# Designing a minibinder for a Parabacteroides RelE/ParE toxin

The target is a type II toxin-antitoxin system RelE/ParE family toxin from Parabacteroides.

Target sequence: MDGQLSRKKVIGSPIYEESLERIFVEGIERFGIFQARKYLEHILNTVEKLENDYPYYPECRHLATKSRMYRNIILDSHLIIYRITEERIEVLDIVHSASSMRKIKQARNIHIE

Starting binder: MHEEDKSRKERFQRAARLFMRLIRRLRRFERDGGSDDDEEEYRFLVELAGEVQEKIREFRRERRRRRQ

Backbone model:
């Protein structure tokens, strides 16, 4: 049982990186640098902790699979979408929490080498 | 406008992206437990991030300045 909770490396997709930059820039414009930095660091901390926390977030309902590999993290205004593979945790995208089902489903098409 | 406004917006966006890269780099130093022997680089990055953050604050203040 304990071996199923082993640490896994976390890697972000290029799409996630681009989305994160856009969120940060927009956050500065809307709320100022201090609030935007605080939110950025919250996202980065959350993603870093996935090395250990990946089993505990709920399955992404729009991407149901037999293995329940697609998960999401609900933040204040955004969803972080990731998938659990045998070798690693892959952070696919971060999207606005009001995003359409179609946009969320597109995350499964994201490829990470 | 538009040329001055575009130039100011572009500088703002570059500063914001630079700041984000600096924060990520600093977090890598901190995550590695301080075992990196390059203390001078770490301190330089901390100072630079602070300067860029203040520059970003100035951009916002100048856009909203009522008097000064």
């Amino acid at each position: 049982m304990d071996g199923q909770l082993s640490r896994k490396k976390v890697i972000g997709s290029p799409i996630y990186e681009e989305s994160l930059e856009r969120i940060f820039v927009e956050g500065i414009e809307r709320f100022g640098i201090f609030q935007a930095r605080k939110y950025l660091e919250h996202i980065l901390n959350t993603v870093e902790k996935l090395e250990n926390d990946y089993p505990y977030y709920p399955e992404c309902r729009h991407l149901a699979t037999k293995s329940r590999m697609y998960r999401n993290i609900i933040l204040d205004s955004h969803l972080i979408i990731y998938r659990i593979t045998e070798e690693r945790i892959e952070v696919l995208d971060i999207v606005h929490s009001a995003s359409s089902m179609r946009k969320i489903k597109q995350a499964r098409n994201i490829h990470i080498e | 406008m538009h040329e001055e406004d575009k130039s100011r917006k572009e500088r703002f966006q570059r500063a914001a992206r630079l700041f984000m890269r600096l924060i990520r780099r600093l977090r890598r130093f901190e995550r590695d437990g301080g075992s990196d022997d390059d203390e001078e680089e770490y301190r330089f990055l901390v100072e630079l991030a602070g300067e860029v953050q203040e520059k970003i604050r100035e951009f916002r203040r100048e856009r909203r300045r009522r008097r000064q």

Nothing here was measured: every structure and outcome is a computer prediction.

## M20A

Binder M20, on the first helix, rests against target L20, E21, F24 and L40. Can alanine take its place?

The calculation disfavors this candidate, so the starting design remains the baseline. A20 reaches only target F24, and binder R24 and R60 lose contacts, although binder R21 and I23 gain some. Alanine is probably too short to cover this largely nonpolar patch.

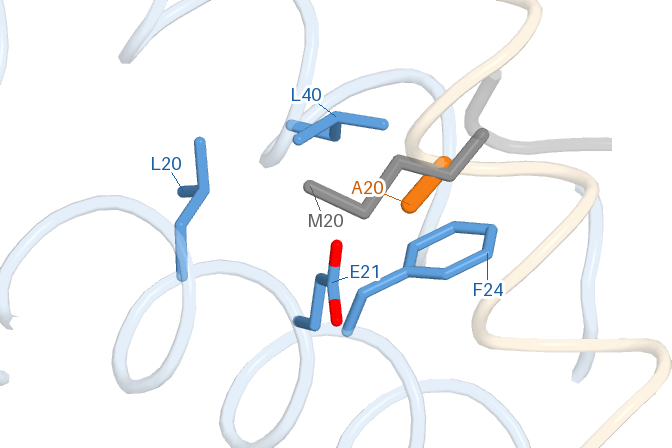
M20A beside target L20, E21, F24 and L40, with the old side chain gray, the new one orange and the target's residues blue. Dashes in these pictures mark polar contacts in a single prediction; the description keeps to bonds found in a majority of the models.

## R27H

Binder R27, further along that helix, lies against target L44, hydrogen-bonds to N45 and forms a salt bridge with E48. What happens with histidine?

The calculation has no preference, and the baseline stays. H27 contacts target L44 and N45 and hydrogen-bonds to E48, while binder I23 picks up target L40. These contacts may offset the lost salt bridge.

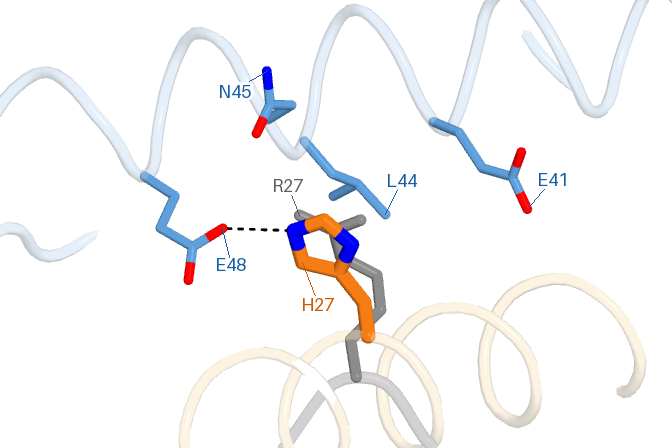
R27H with target E41, L44, N45 and E48.

## R27N

How does the shorter asparagine fare in place of the same arginine, facing target L44, N45 and E48?

It is neither favored nor disfavored, and is not kept. N27 only grazes target L44 and N45, and binder I23 again gains target L40. In this baseline, the arginine's bonds appear dispensable.

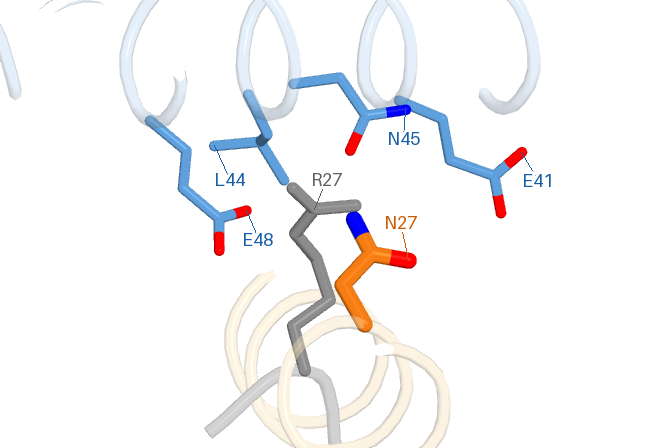
R27N with target E41, L44, N45 and E48.

## A16F/R17V

On the first helix, binder A16 brushes target F24, V25 and I28, and binder R17 brushes target E21. What do phenylalanine and valine do here?

The pair is strongly disfavored, and no reliable pose emerges. Phenylalanine may crowd a tight space, or valine may weaken the helix, but their effects cannot be separated.

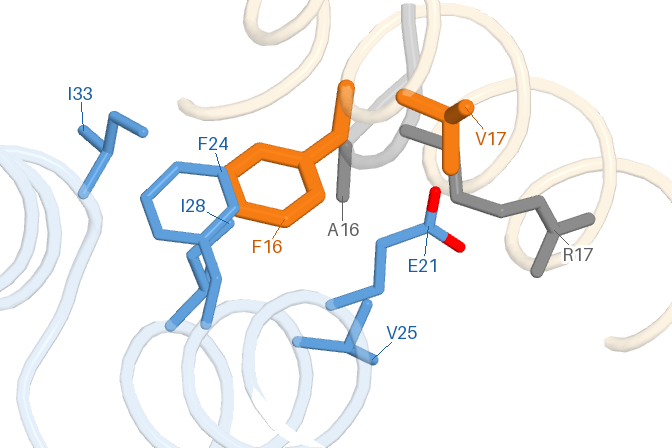
A16F/R17V laid onto the earlier design's pose, with target E21, F24, V25, I28 and I33.

## R24H/Q53W

Binder R24 pairs with the charge of target E17 and leans on L44. On the second helix, binder Q53 contacts target I33 and hydrogen-bonds to R37. Can histidine and tryptophan serve instead?

The calculation strongly disfavors them and cannot place the binder with confidence. Losing the salt bridge or swapping a polar side chain for a bulky ring could each be responsible.

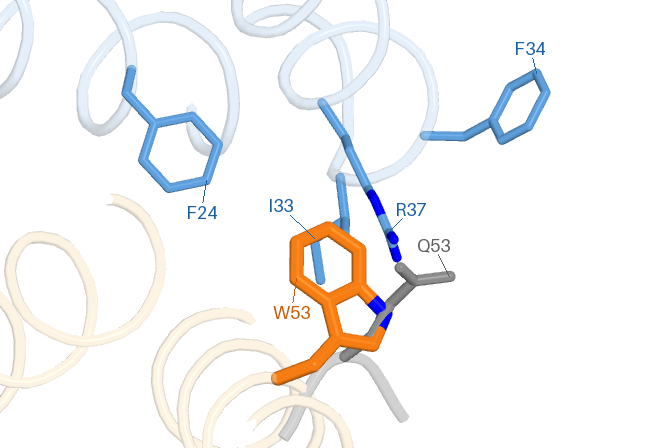
Q53W with target F24, I33, F34 and R37.

## F19L/R57V

Binder F19, on the first helix, meets target F24, I33 and R37, while binder R57, on the second, lies against target I33 and F34. What follows from making both smaller?

This candidate is favored and becomes the baseline. L19 keeps target F24 and I33, V57 just reaches I33, and binder I23 gains target L40. Smaller side chains may let the helices settle better, though neither substitution can be credited alone.

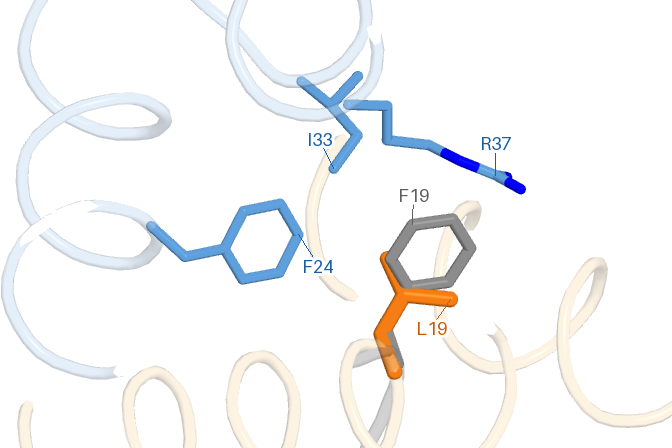
F19L with target F24, I33 and R37.

## A16E/I23S

Binder A16 lightly touches target F24, V25 and I28, and binder I23, two turns along, sits against target R37 and L40. How do glutamate and serine suit these places?

They are strongly disfavored by the calculation. E16 presses on target V25 and I28, close to the like charge of E29, and S23 hydrogen-bonds to target R37 but gives up L40. Binder F12 and I56 also lose contacts. Charge repulsion, crowding and lost nonpolar packing are all plausible causes.

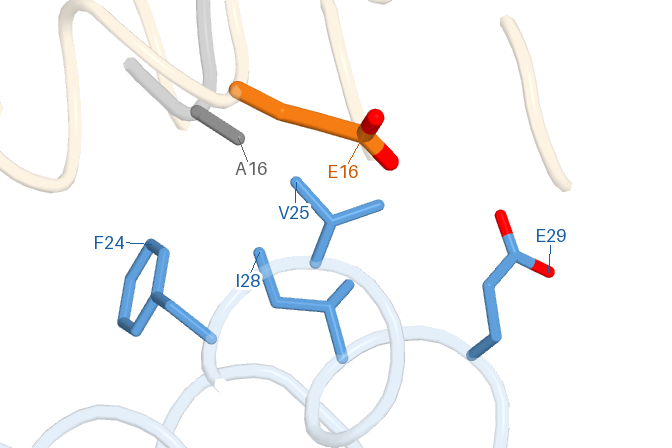
A16E with target F24, V25, I28 and E29.

## F12N

Binder F12, early in the first helix, rests on target I28 and E29. Will asparagine do the same job?

The calculation disfavors it. N12 makes no lasting contact with the target, which suggests that a large nonpolar side chain is useful for covering target I28.

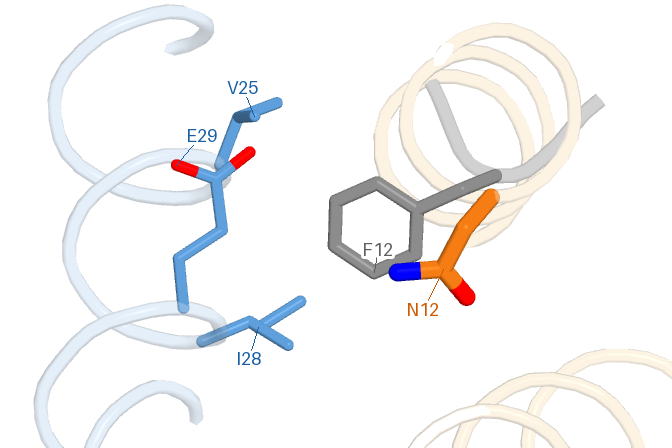
F12N with target V25, I28 and E29.

## R63K

Binder R63, late in the second helix, has no consistent contact with the target. Does lysine change anything?

The calculation is indifferent, and arginine stays. K63 merely skims target E29, so exchanging one positive side chain for another probably matters little at this edge.

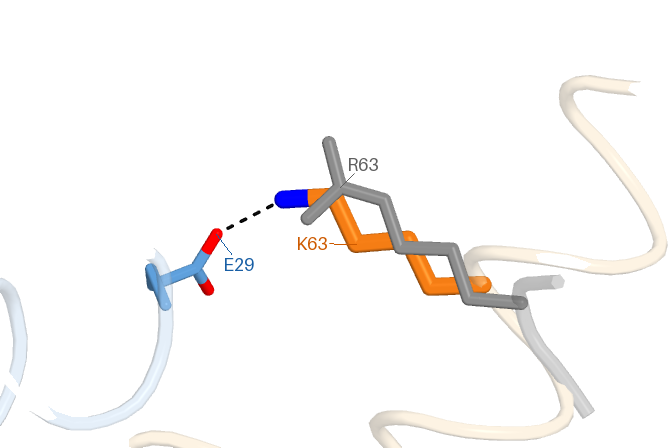
R63K with target E29.

## R27N with L19 and V57 in place

In the current baseline, binder R27 forms salt bridges with both target E41 and E48, while still meeting L44 and N45. How does asparagine fare now?

This time it is disfavored. N27 holds only a hydrogen bond to target E48, and new contacts from binder I23 and R60 do not make up the difference. With target E41 also engaged, the arginine seems to have become harder to replace.

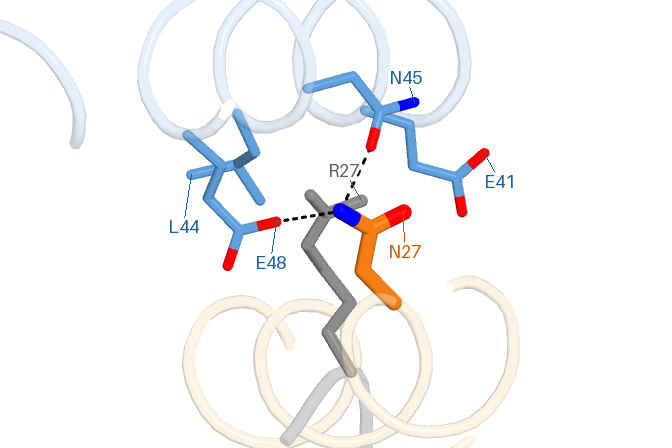
R27N with target E41, L44, N45 and E48.

## I56L

Binder I56, on the second helix, lies against target I28. What does its isomer leucine do?

Neither is favored over the other, so isoleucine remains. L56 contacts target I33 instead, apparently an even trade between nonpolar neighbors.

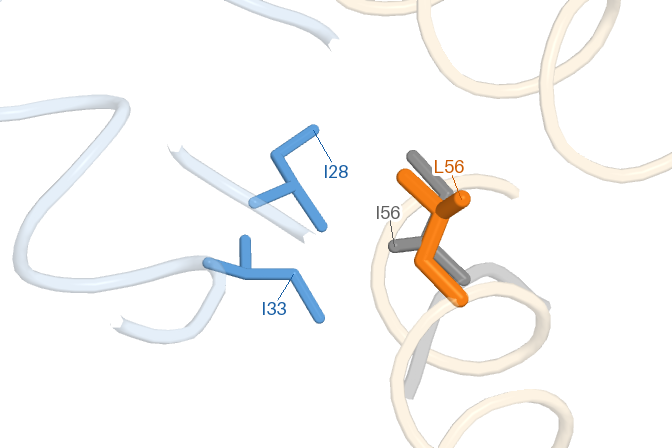
I56L with target I28 and I33.

## R27Q

Glutamine is longer than asparagine and also uncharged. Can it replace binder R27 against target E41, L44, N45 and E48?

The calculation disfavors the swap. Q27 only brushes target E41, L44 and N45, though binder I23 gains E41. The likely cost is again the loss of a positive charge that reaches both glutamates.

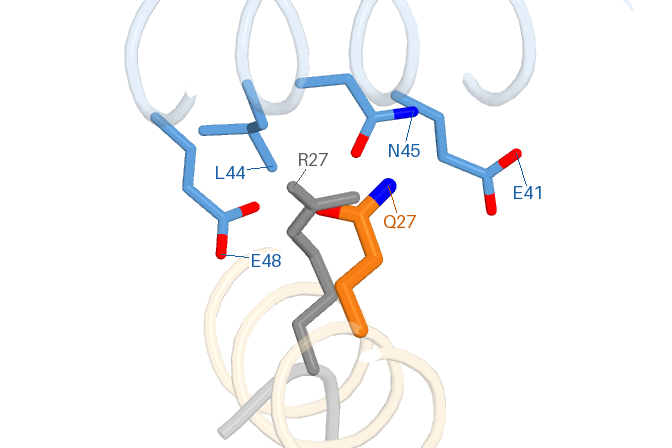
R27Q with target E41, L44, N45 and E48.

## R60A

Binder R60, on the second helix, hydrogen-bonds to the backbone of target I28 and rests on G32 in a loop. What if it is trimmed to alanine?

The calculation registers no real change, and the baseline stands. A60 has no persistent target contact, so the arginine's interactions seem to bring little net benefit.

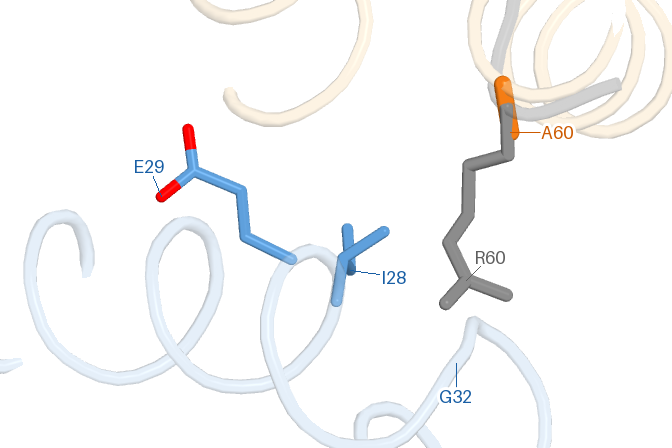
R60A with target I28, E29 and G32.

## I56F

How does an aromatic ring compare with binder I56 against target I28?

Phenylalanine is neither favored nor disfavored, and is not carried forward. F56 spans target I28 and I33, and binder I23 gains target E41. The added contacts bring no advantage, suggesting that this position tolerates several nonpolar shapes.

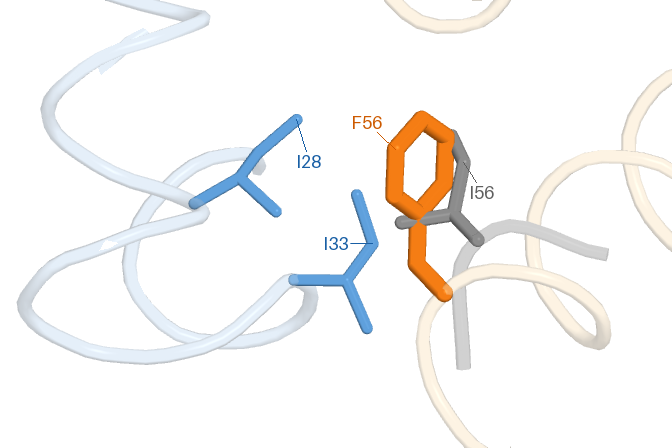
I56F with target I28 and I33.

## R60L

What about leucine in place of binder R60, with its contacts to target G32 and the backbone of I28?

Leucine is favored by the calculation and joins the baseline. L60 nestles against target I28. Since alanine made no difference, the gain probably comes from added nonpolar packing more than from removing arginine.

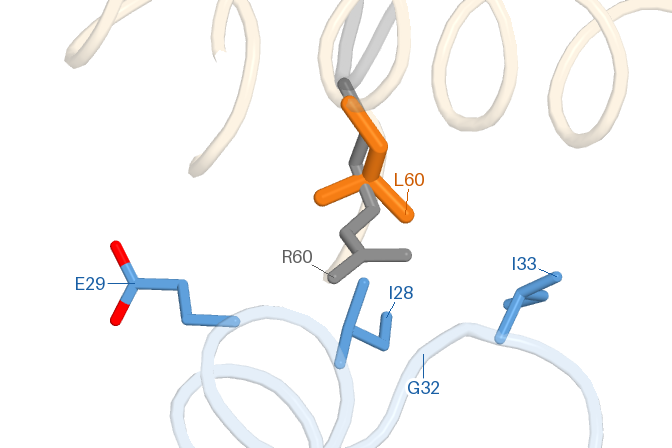
R60L with target I28, E29, G32 and I33.

## R27H/D32H

Binder R27 still engages target E41, L44, N45 and E48, while binder D32, on the same helix, has no stable target contact. What does histidine at both positions do?

The pair is disfavored. H27 contacts target L44 and hydrogen-bonds to N45 and E48, and H32 grazes target E48. The missing salt bridges are a likely cause, although D32H may contribute.

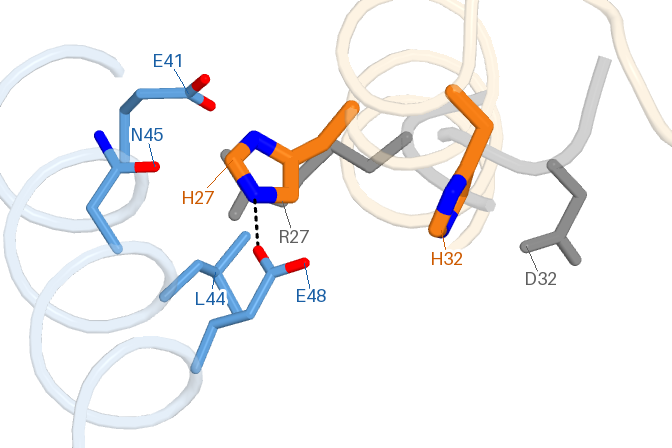
R27H/D32H with target E41, L44, N45 and E48.

## I23M/R27H

Binder I23 contacts target R37 and L40, one turn from binder R27 and its salt bridges to target E41 and E48. How do methionine and histidine fare together?

The calculation disfavors this candidate. M23 spreads across target F24, R37, L40 and E41, and H27 meets target L44 and N45 and hydrogen-bonds to E48. Broader packing may not repay the lost charge pairing, but methionine's own effect is unknown.

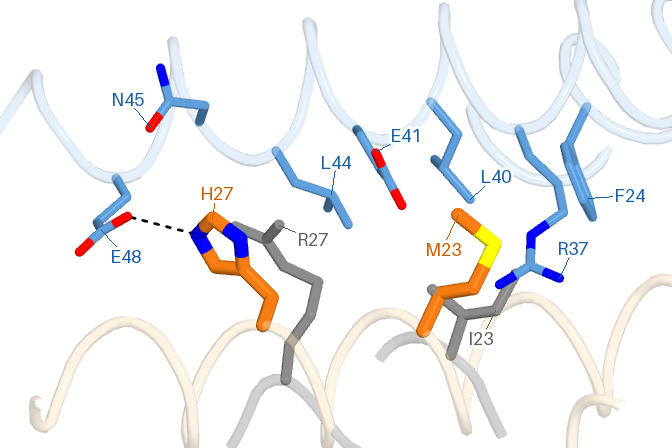
I23M/R27H with target F24, R37, L40, E41, L44, N45 and E48.

## What this target wants from a binder

The best design carries F19L/R57V/R60L. The calculation strongly favors it over the start and predicts its interface with confidence.

Final binder: MHEEDKSRKERFQRAARLLMRLIRRLRRFERDGGSDDDEEEYRFLVELAGEVQEKIVEFLRERRRRRQ

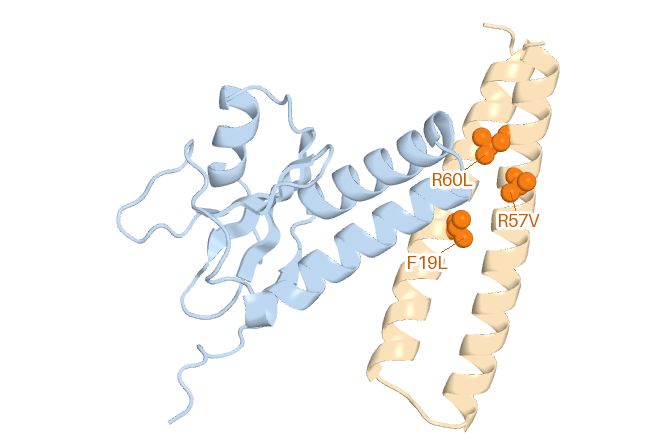
The whole final complex, with the target pale blue, the binder pale orange and the side chains that differ from the start as orange spheres.

The predictions favor nonpolar cover for the target's exposed hydrophobic residues. Binder F12 lies over target V25 and I28, M20 over target L20, F24 and L40, and L60 against target I28. Binder L19 and I23 extend that cover to target F24 and L40, though neither was varied alone. Binder position 56 accepts isoleucine, leucine or phenylalanine.

Around this patch, the predictions favor long, positive side chains facing glutamates. The clearest case is binder R27, once it reaches both target E41 and E48. The final model also pairs binder R24 with target E17 and binder R31 with target E48, and hydrogen-bonds binder Q53 to target R37, but their individual worth is untested.

The predictions argue against shrinking binder M20, replacing F12 with a small polar residue, or removing the charge at position 27 in the improved design. Bulk or negative charge at binder position 16 also warrants caution, as do R24H/Q53W and serine at 23, although all of that evidence comes from paired substitutions.